Interviewer: What surface does this binder cover?

Designer: A helical face of EspC, an excreted type VII virulence factor from Micromonosporaceae. It mixes hydrophobic side chains with polar and charged ones. The structures and every effect on binding here are computed predictions, not measurements.

Interviewer: The target sequence is: MTYISTMPFGPFVAEPPVEAMRQPAAASIQRCYRWLEAASPVLPQVAALAPGLVTAVQQYAAQQYAASLHQSVAVLQTVQHLRATVPGLPAL

The starting binder, a 120-residue nanobody, is: QLQLVESGGGLVQPGGSLRLSCEASGFIFDISISGWYRQAPGKQRELVAYILSSGITRYADSVKGRFTISRDNAKNTVYLQMNSLRPEDTAIYYCAKWELDDNADIGIYWGKGTPVTVSS

Numbering runs sequentially along each chain, without an antibody scheme. Is swapping the binder's aspartate 105 to serine good or bad for binding?

Designer: Neither, by prediction. Asp105 in CDR3 forms a salt bridge with target Arg22, while serine only grazes target Ala26. Binder Ser53 also loses its hydrogen bond to target Glu37. The bridge seems dispensable, but with no gain, the start remains the working design.

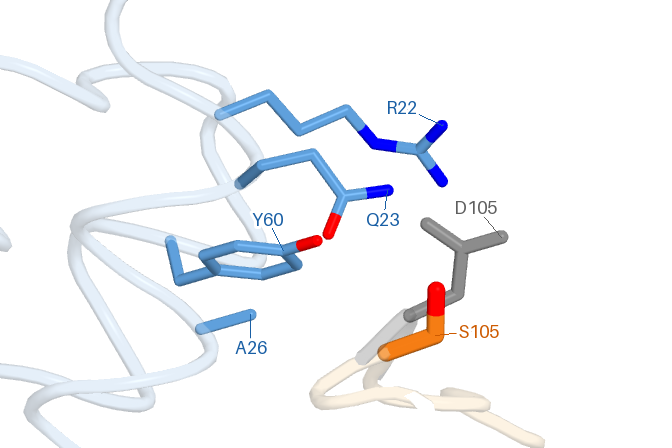
Aspartate 105 to serine, with the old side chain gray, the new one orange, and target Arg22, Gln23, Ala26 and Tyr60 blue. In every panel, a dashed line is a polar contact in that particular model; a bond that most other predictions lack is treated as absent in the text.

Interviewer: Does tyrosine 50 to threonine, with leucine 52 to isoleucine, do anything to binding?

Designer: Yes, it greatly weakens predicted binding. In CDR2, Tyr50 rests against target Val54 and Leu52 against target Tyr33. The variant cannot be placed reliably. Lost hydrophobic packing is plausible, though neither swap can be blamed individually.

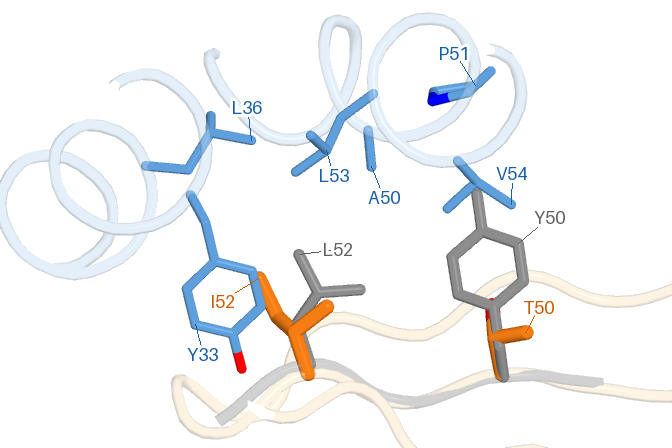
Tyrosine 50 to threonine and leucine 52 to isoleucine, overlaid on the earlier pose near target Tyr33 and Val54.

Interviewer: Does serine 32 to asparagine, plus isoleucine 33 to aspartate, make it bind better?

Designer: No, it is expected to bind far worse. Both CDR1 residues meet target Tyr33, Ser32 through a backbone hydrogen bond and Ile33 through packing. No dependable arrangement emerges afterward. A charge beside that ring may be costly, but asparagine could contribute too.

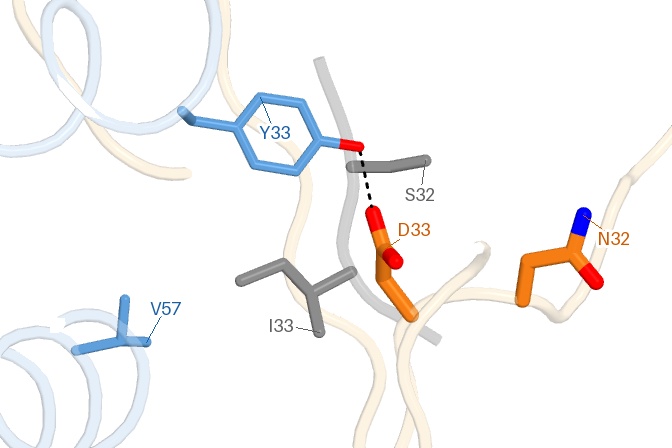
Serine 32 to asparagine and isoleucine 33 to aspartate, with target Tyr33 and Val57.

Interviewer: Should I prioritize serine 54 to arginine?

Designer: There's no particular reason to, as predicted binding is about unchanged. Ser54 in CDR2 lies against target Glu37, and arginine keeps that contact and adds a salt bridge. Other binder residues gain contacts with target Gln30, Tyr33 and Ser40, yet these bring no clear benefit, so serine stays.

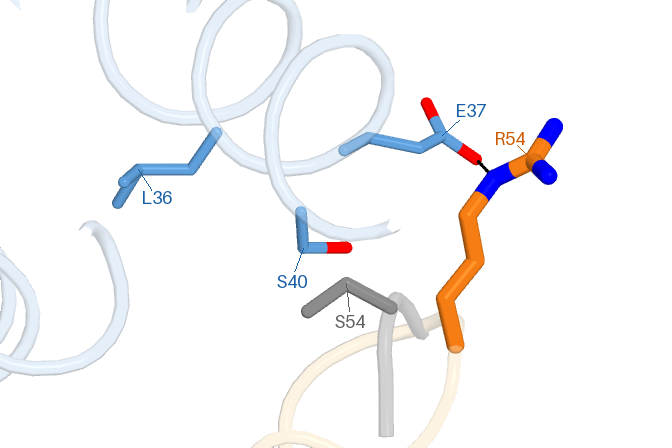
Serine 54 to arginine, with target Leu36, Glu37 and Ser40.

Interviewer: Would glycine 107 to leucine disrupt binding?

Designer: No, it enhances modelled binding, and this becomes the working design. Neither residue at this CDR3 position touches the target consistently, so contacts don't explain the gain. Replacing a flexible glycine might steady the loop.

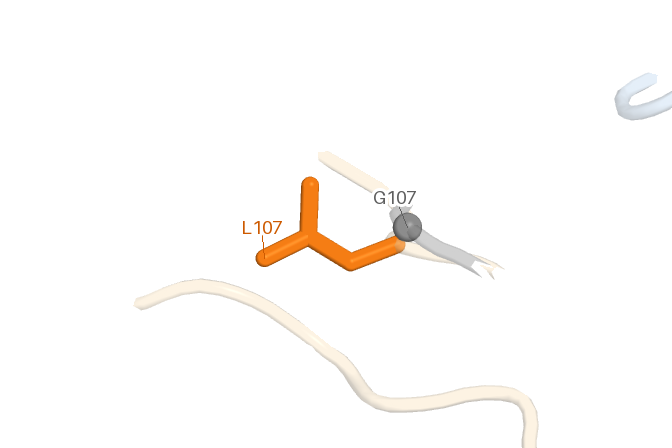
Glycine 107 to leucine, with no target residue near enough to show.

Interviewer: Is the design with serine 53 to valine a stronger binder or a weaker one?

Designer: A much weaker one, the prediction says. Ser53 in CDR2 sits against target Tyr33 and hydrogen-bonds to it, and with valine the binder's placement becomes uncertain. This arrangement may depend on serine's hydroxyl or its small size.

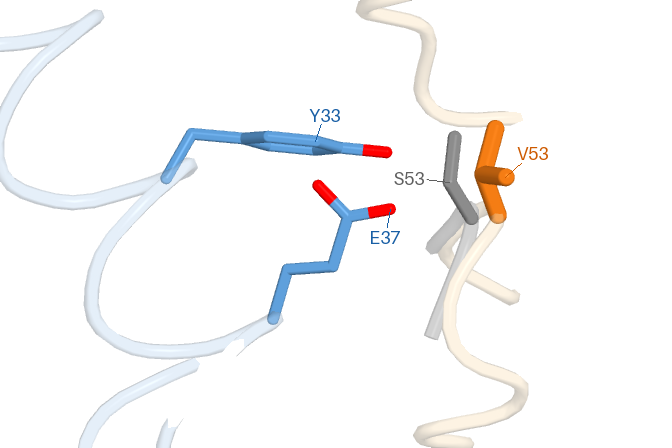
Serine 53 to valine, with target Tyr33 and Glu37.

Interviewer: Tyrosine 50 to leucine, together with isoleucine 106 to glutamine: good or bad?

Designer: Very bad for computed binding. Binder Tyr50 covers target Ala50 and Val54, while Ile106 in CDR3 nestles among target Ala26, Ile29 and Tyr60. The variant finds no convincing fit. Two largely hydrophobic contacts change at once, so either could be responsible.

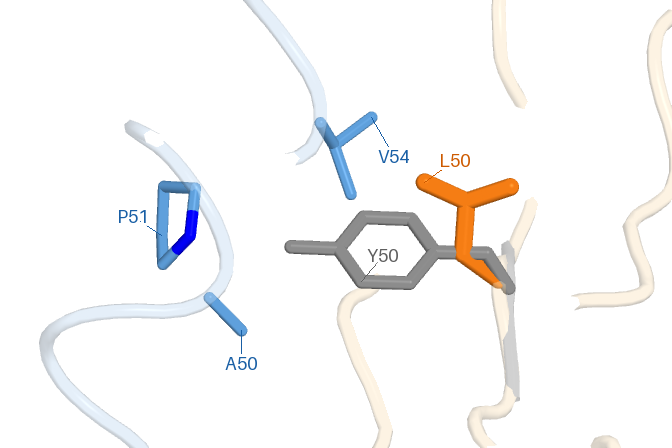
Tyrosine 50 to leucine, overlaid on the earlier pose beside target Ala50, Pro51 and Val54.

Interviewer: Does tyrosine 50 to leucine do anything by itself?

Designer: Yes, it sharply weakens predicted binding, again leaving the placement unresolved. This swap alone is enough for a large loss. Leucine is hydrophobic too, so target Ala50 and Val54 probably need the reach or flat face of the tyrosine ring.

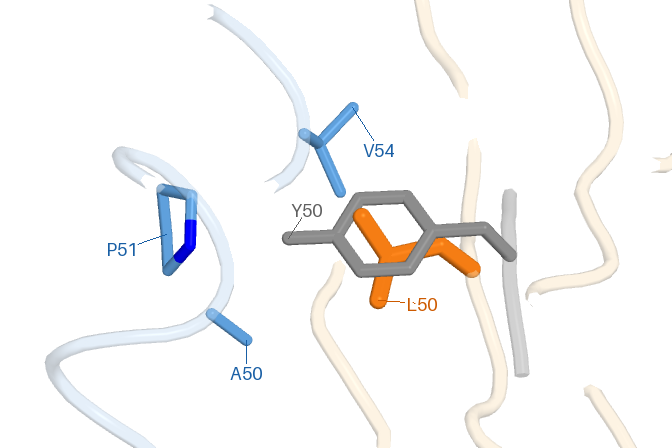
Tyrosine 50 to leucine, with target Ala50, Pro51 and Val54.

Interviewer: Does isoleucine 31 to threonine improve binding?

Designer: Yes, predicted binding goes up greatly, and Thr31 joins Leu107 in the working design. Ile31 in CDR1 leans on target Tyr33 and Arg34, whereas threonine makes no consistent contact.

Elsewhere, binder Ser32 takes up packing against target Tyr33 as binder Ile33 and Ser53 give it up. Binder Leu47 reaches target Gln58, and binder Ser54 trades packing for a backbone hydrogen bond with target Glu37. The smaller residue may let the binder settle differently.

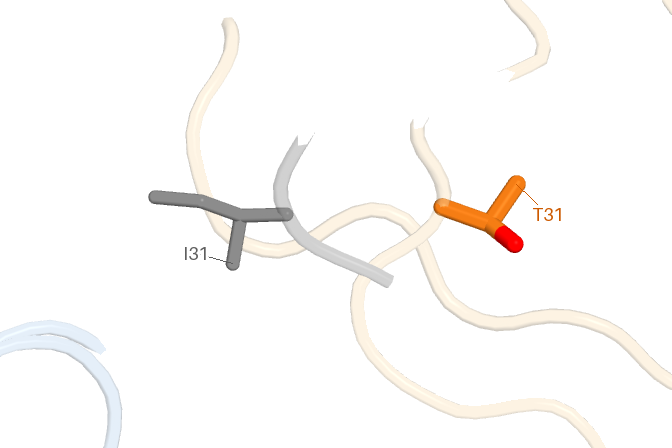
Isoleucine 31 to threonine, with the old binder overlaid on the new pose and no target residue near enough to show.

Interviewer: Should serine 54 to lysine be a priority?

Designer: No, expected binding falls steeply. Lysine keeps the backbone hydrogen bond to target Glu37 but loses serine's other hydrogen bond to it. Binder Ser32 and Leu47 lose their packing too. Arginine is tolerated in the starting design, so the preference for serine may belong to this newer arrangement.

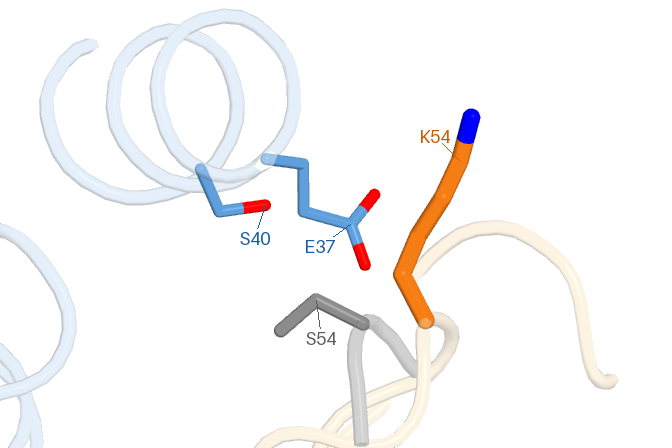
Serine 54 to lysine, with target Glu37 and Ser40.

Interviewer: Would leucine 100 to phenylalanine disrupt binding?

Designer: Yes, modelled binding drops. Leu100 in CDR3 touches target Ile29 and Tyr33, and phenylalanine adds Gln30. Binder Thr31 and Ile33 pick up target Tyr33, but binder Ser32 and Leu47 lose their packing, and Ser53 its hydrogen bond to target Glu37. The ring may nudge the binder out of position.

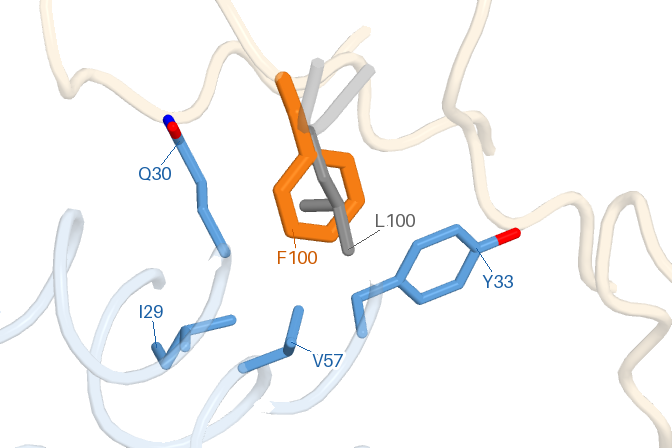
Leucine 100 to phenylalanine, with target Ile29, Gln30, Tyr33 and Val57.

Interviewer: Which describes isoleucine 106 to leucine, stronger or weaker than the working design?

Designer: Far weaker, as computed. Isoleucine fits against target Ala26, Ile29 and Tyr60, while the leucine design has no trustworthy placement. The two residues differ only in branching, which suggests that this patch selects for shape.

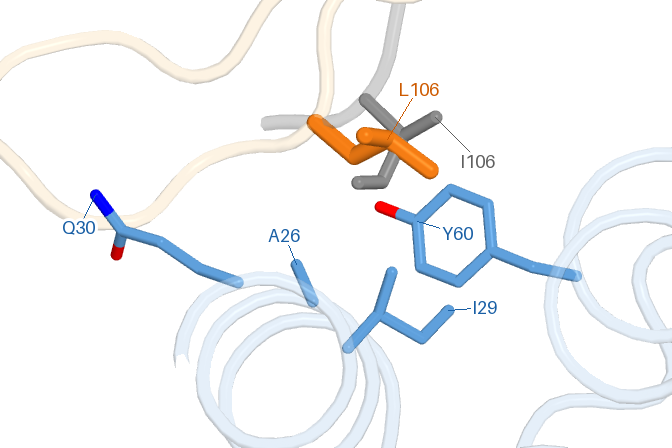
Isoleucine 106 to leucine, with target Ala26, Ile29, Gln30 and Tyr60.

Interviewer: On the current working design, is serine 53 to valine good or bad?

Designer: Neither, in the prediction, so serine stays. Its hydrogen bonds to target Tyr33 and Glu37 give way to a backbone bond with Glu37. Binder Leu52, Trp98 and Leu100 gain packing, while Leu47 loses it. Only Thr31 separates this from the earlier valine design, so it apparently lets the interface accommodate valine.

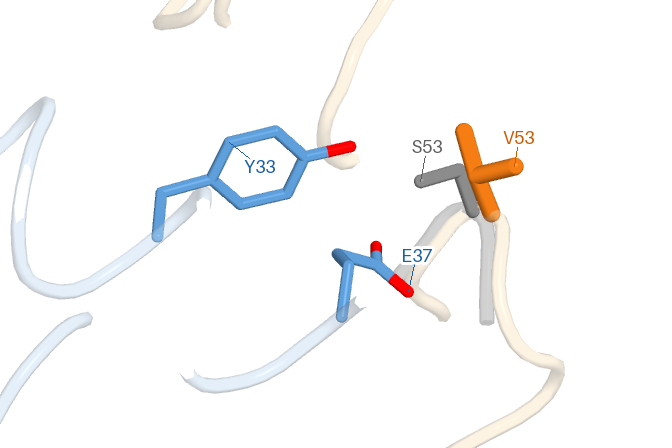
Serine 53 to valine, beside target Tyr33 and Glu37.

Interviewer: Does combining serine 53 to valine with serine 54 to lysine have any effect?

Designer: Yes, predicted binding weakens greatly. Val53 only brushes target Tyr33 and Glu37, and Lys54 rests on Glu37, leaving none of the serines' hydrogen bonds. Binder Asp101 also comes close to that glutamate, so repulsion between like charges may add to the loss.

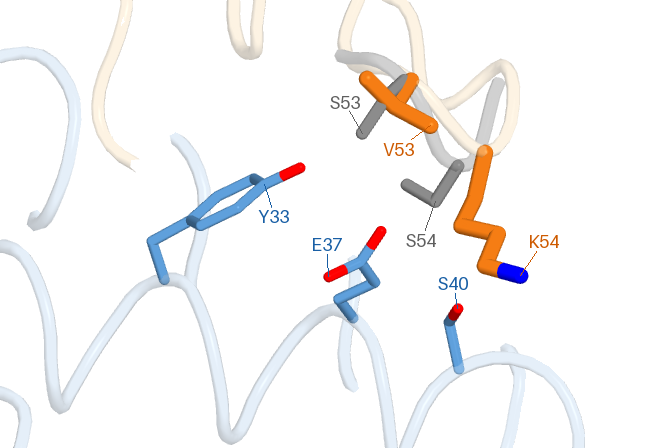
Serine 53 to valine and serine 54 to lysine, with target Tyr33, Glu37 and Ser40.

Interviewer: Does leucine 52 to phenylalanine, with leucine 100 to phenylalanine, make it bind better?

Designer: Yes, computed binding rises, and both swaps enter the working design. Leu52 only skims target Leu36, Glu37, Ala50 and Leu53, whereas Phe52 presses against those plus Tyr33 and Val54. Binder Phe100 keeps target Ile29 and Tyr33 and adds Gln30 and Val57.

Since Phe100 alone is unfavorable, Phe52 makes the difference, probably by filling spare space. Its effect without Phe100 is untested.

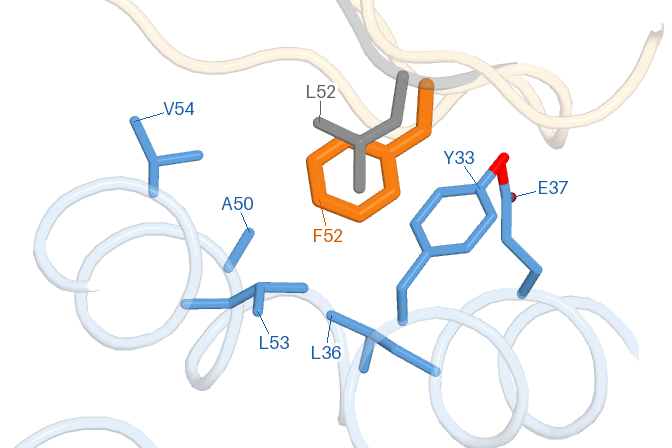
Leucine 52 to phenylalanine, with target Tyr33, Leu36, Glu37, Ala50, Leu53 and Val54.

Interviewer: Should I prioritize phenylalanine 100 to valine?

Designer: No, predicted binding falls, so phenylalanine stays. Valine keeps target Gln30 and Tyr33 but loses Ile29 and Val57, presumably because it is too short. Binder Tyr50 also loses target Ala50, and binder Ile56 loses target Ser40.

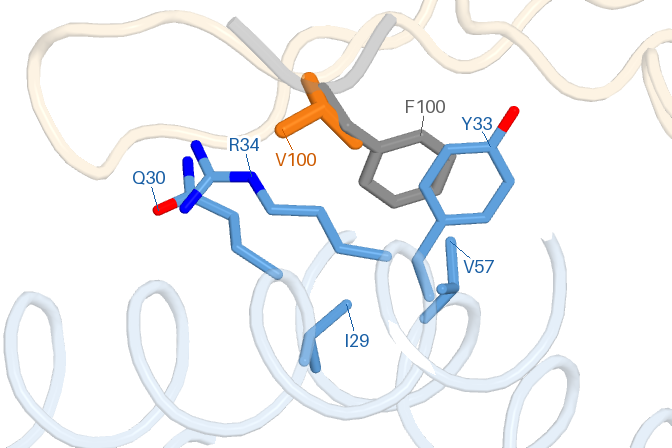
Phenylalanine 100 to valine, with target Ile29, Gln30, Tyr33, Arg34 and Val57.

Interviewer: Which design comes out best overall?

Designer: The one carrying Thr31, Phe52, Phe100 and Leu107. It has a confidently modelled interface and is predicted to bind far better than the start. Its sequence is: QLQLVESGGGLVQPGGSLRLSCEASGFIFDTSISGWYRQAPGKQRELVAYIFSSGITRYADSVKGRFTISRDNAKNTVYLQMNSLRPEDTAIYYCAKWEFDDNADILIYWGKGTPVTVSS

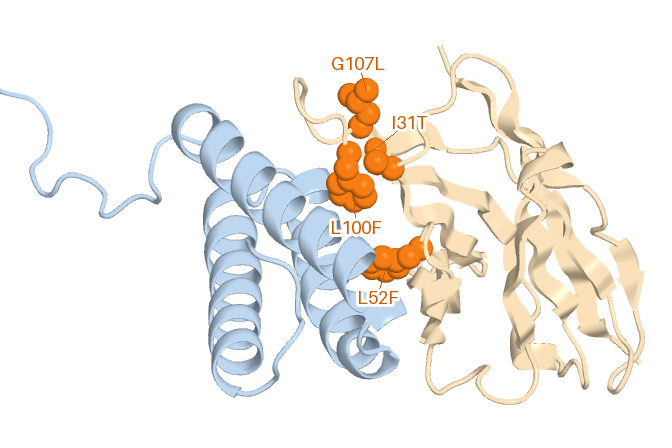
The whole final complex, with the target pale blue, the binder pale orange and the side chains that differ from the start as orange spheres.

Interviewer: So what does this target want from a binder?

Designer: The predictions favor closely fitted hydrophobic side chains. That means binder Tyr50 over target Ala50 and Val54, and binder Ile106 against target Ala26, Ile29 and Tyr60. It also means paired phenylalanines at binder positions 52 and 100, both touching target Tyr33, which binder Ser32 and Ile33 also hold.

Beside target Glu37, they favor small hydrogen-bonding residues, especially binder Ser54, while tolerance at position 53 depends on context. Threonine is preferred to isoleucine at binder position 31 and leucine to glycine at 107, probably for indirect reasons.

They argue against replacing the binder's ring at 50 with a smaller side chain, changing the branching at 106, shrinking 100 to valine, putting lysine at 54, or pairing asparagine at 32 with aspartate at 33. Removing or adding a salt bridge makes little difference in the designs that test it, so the predictions favor attending to shape before charge.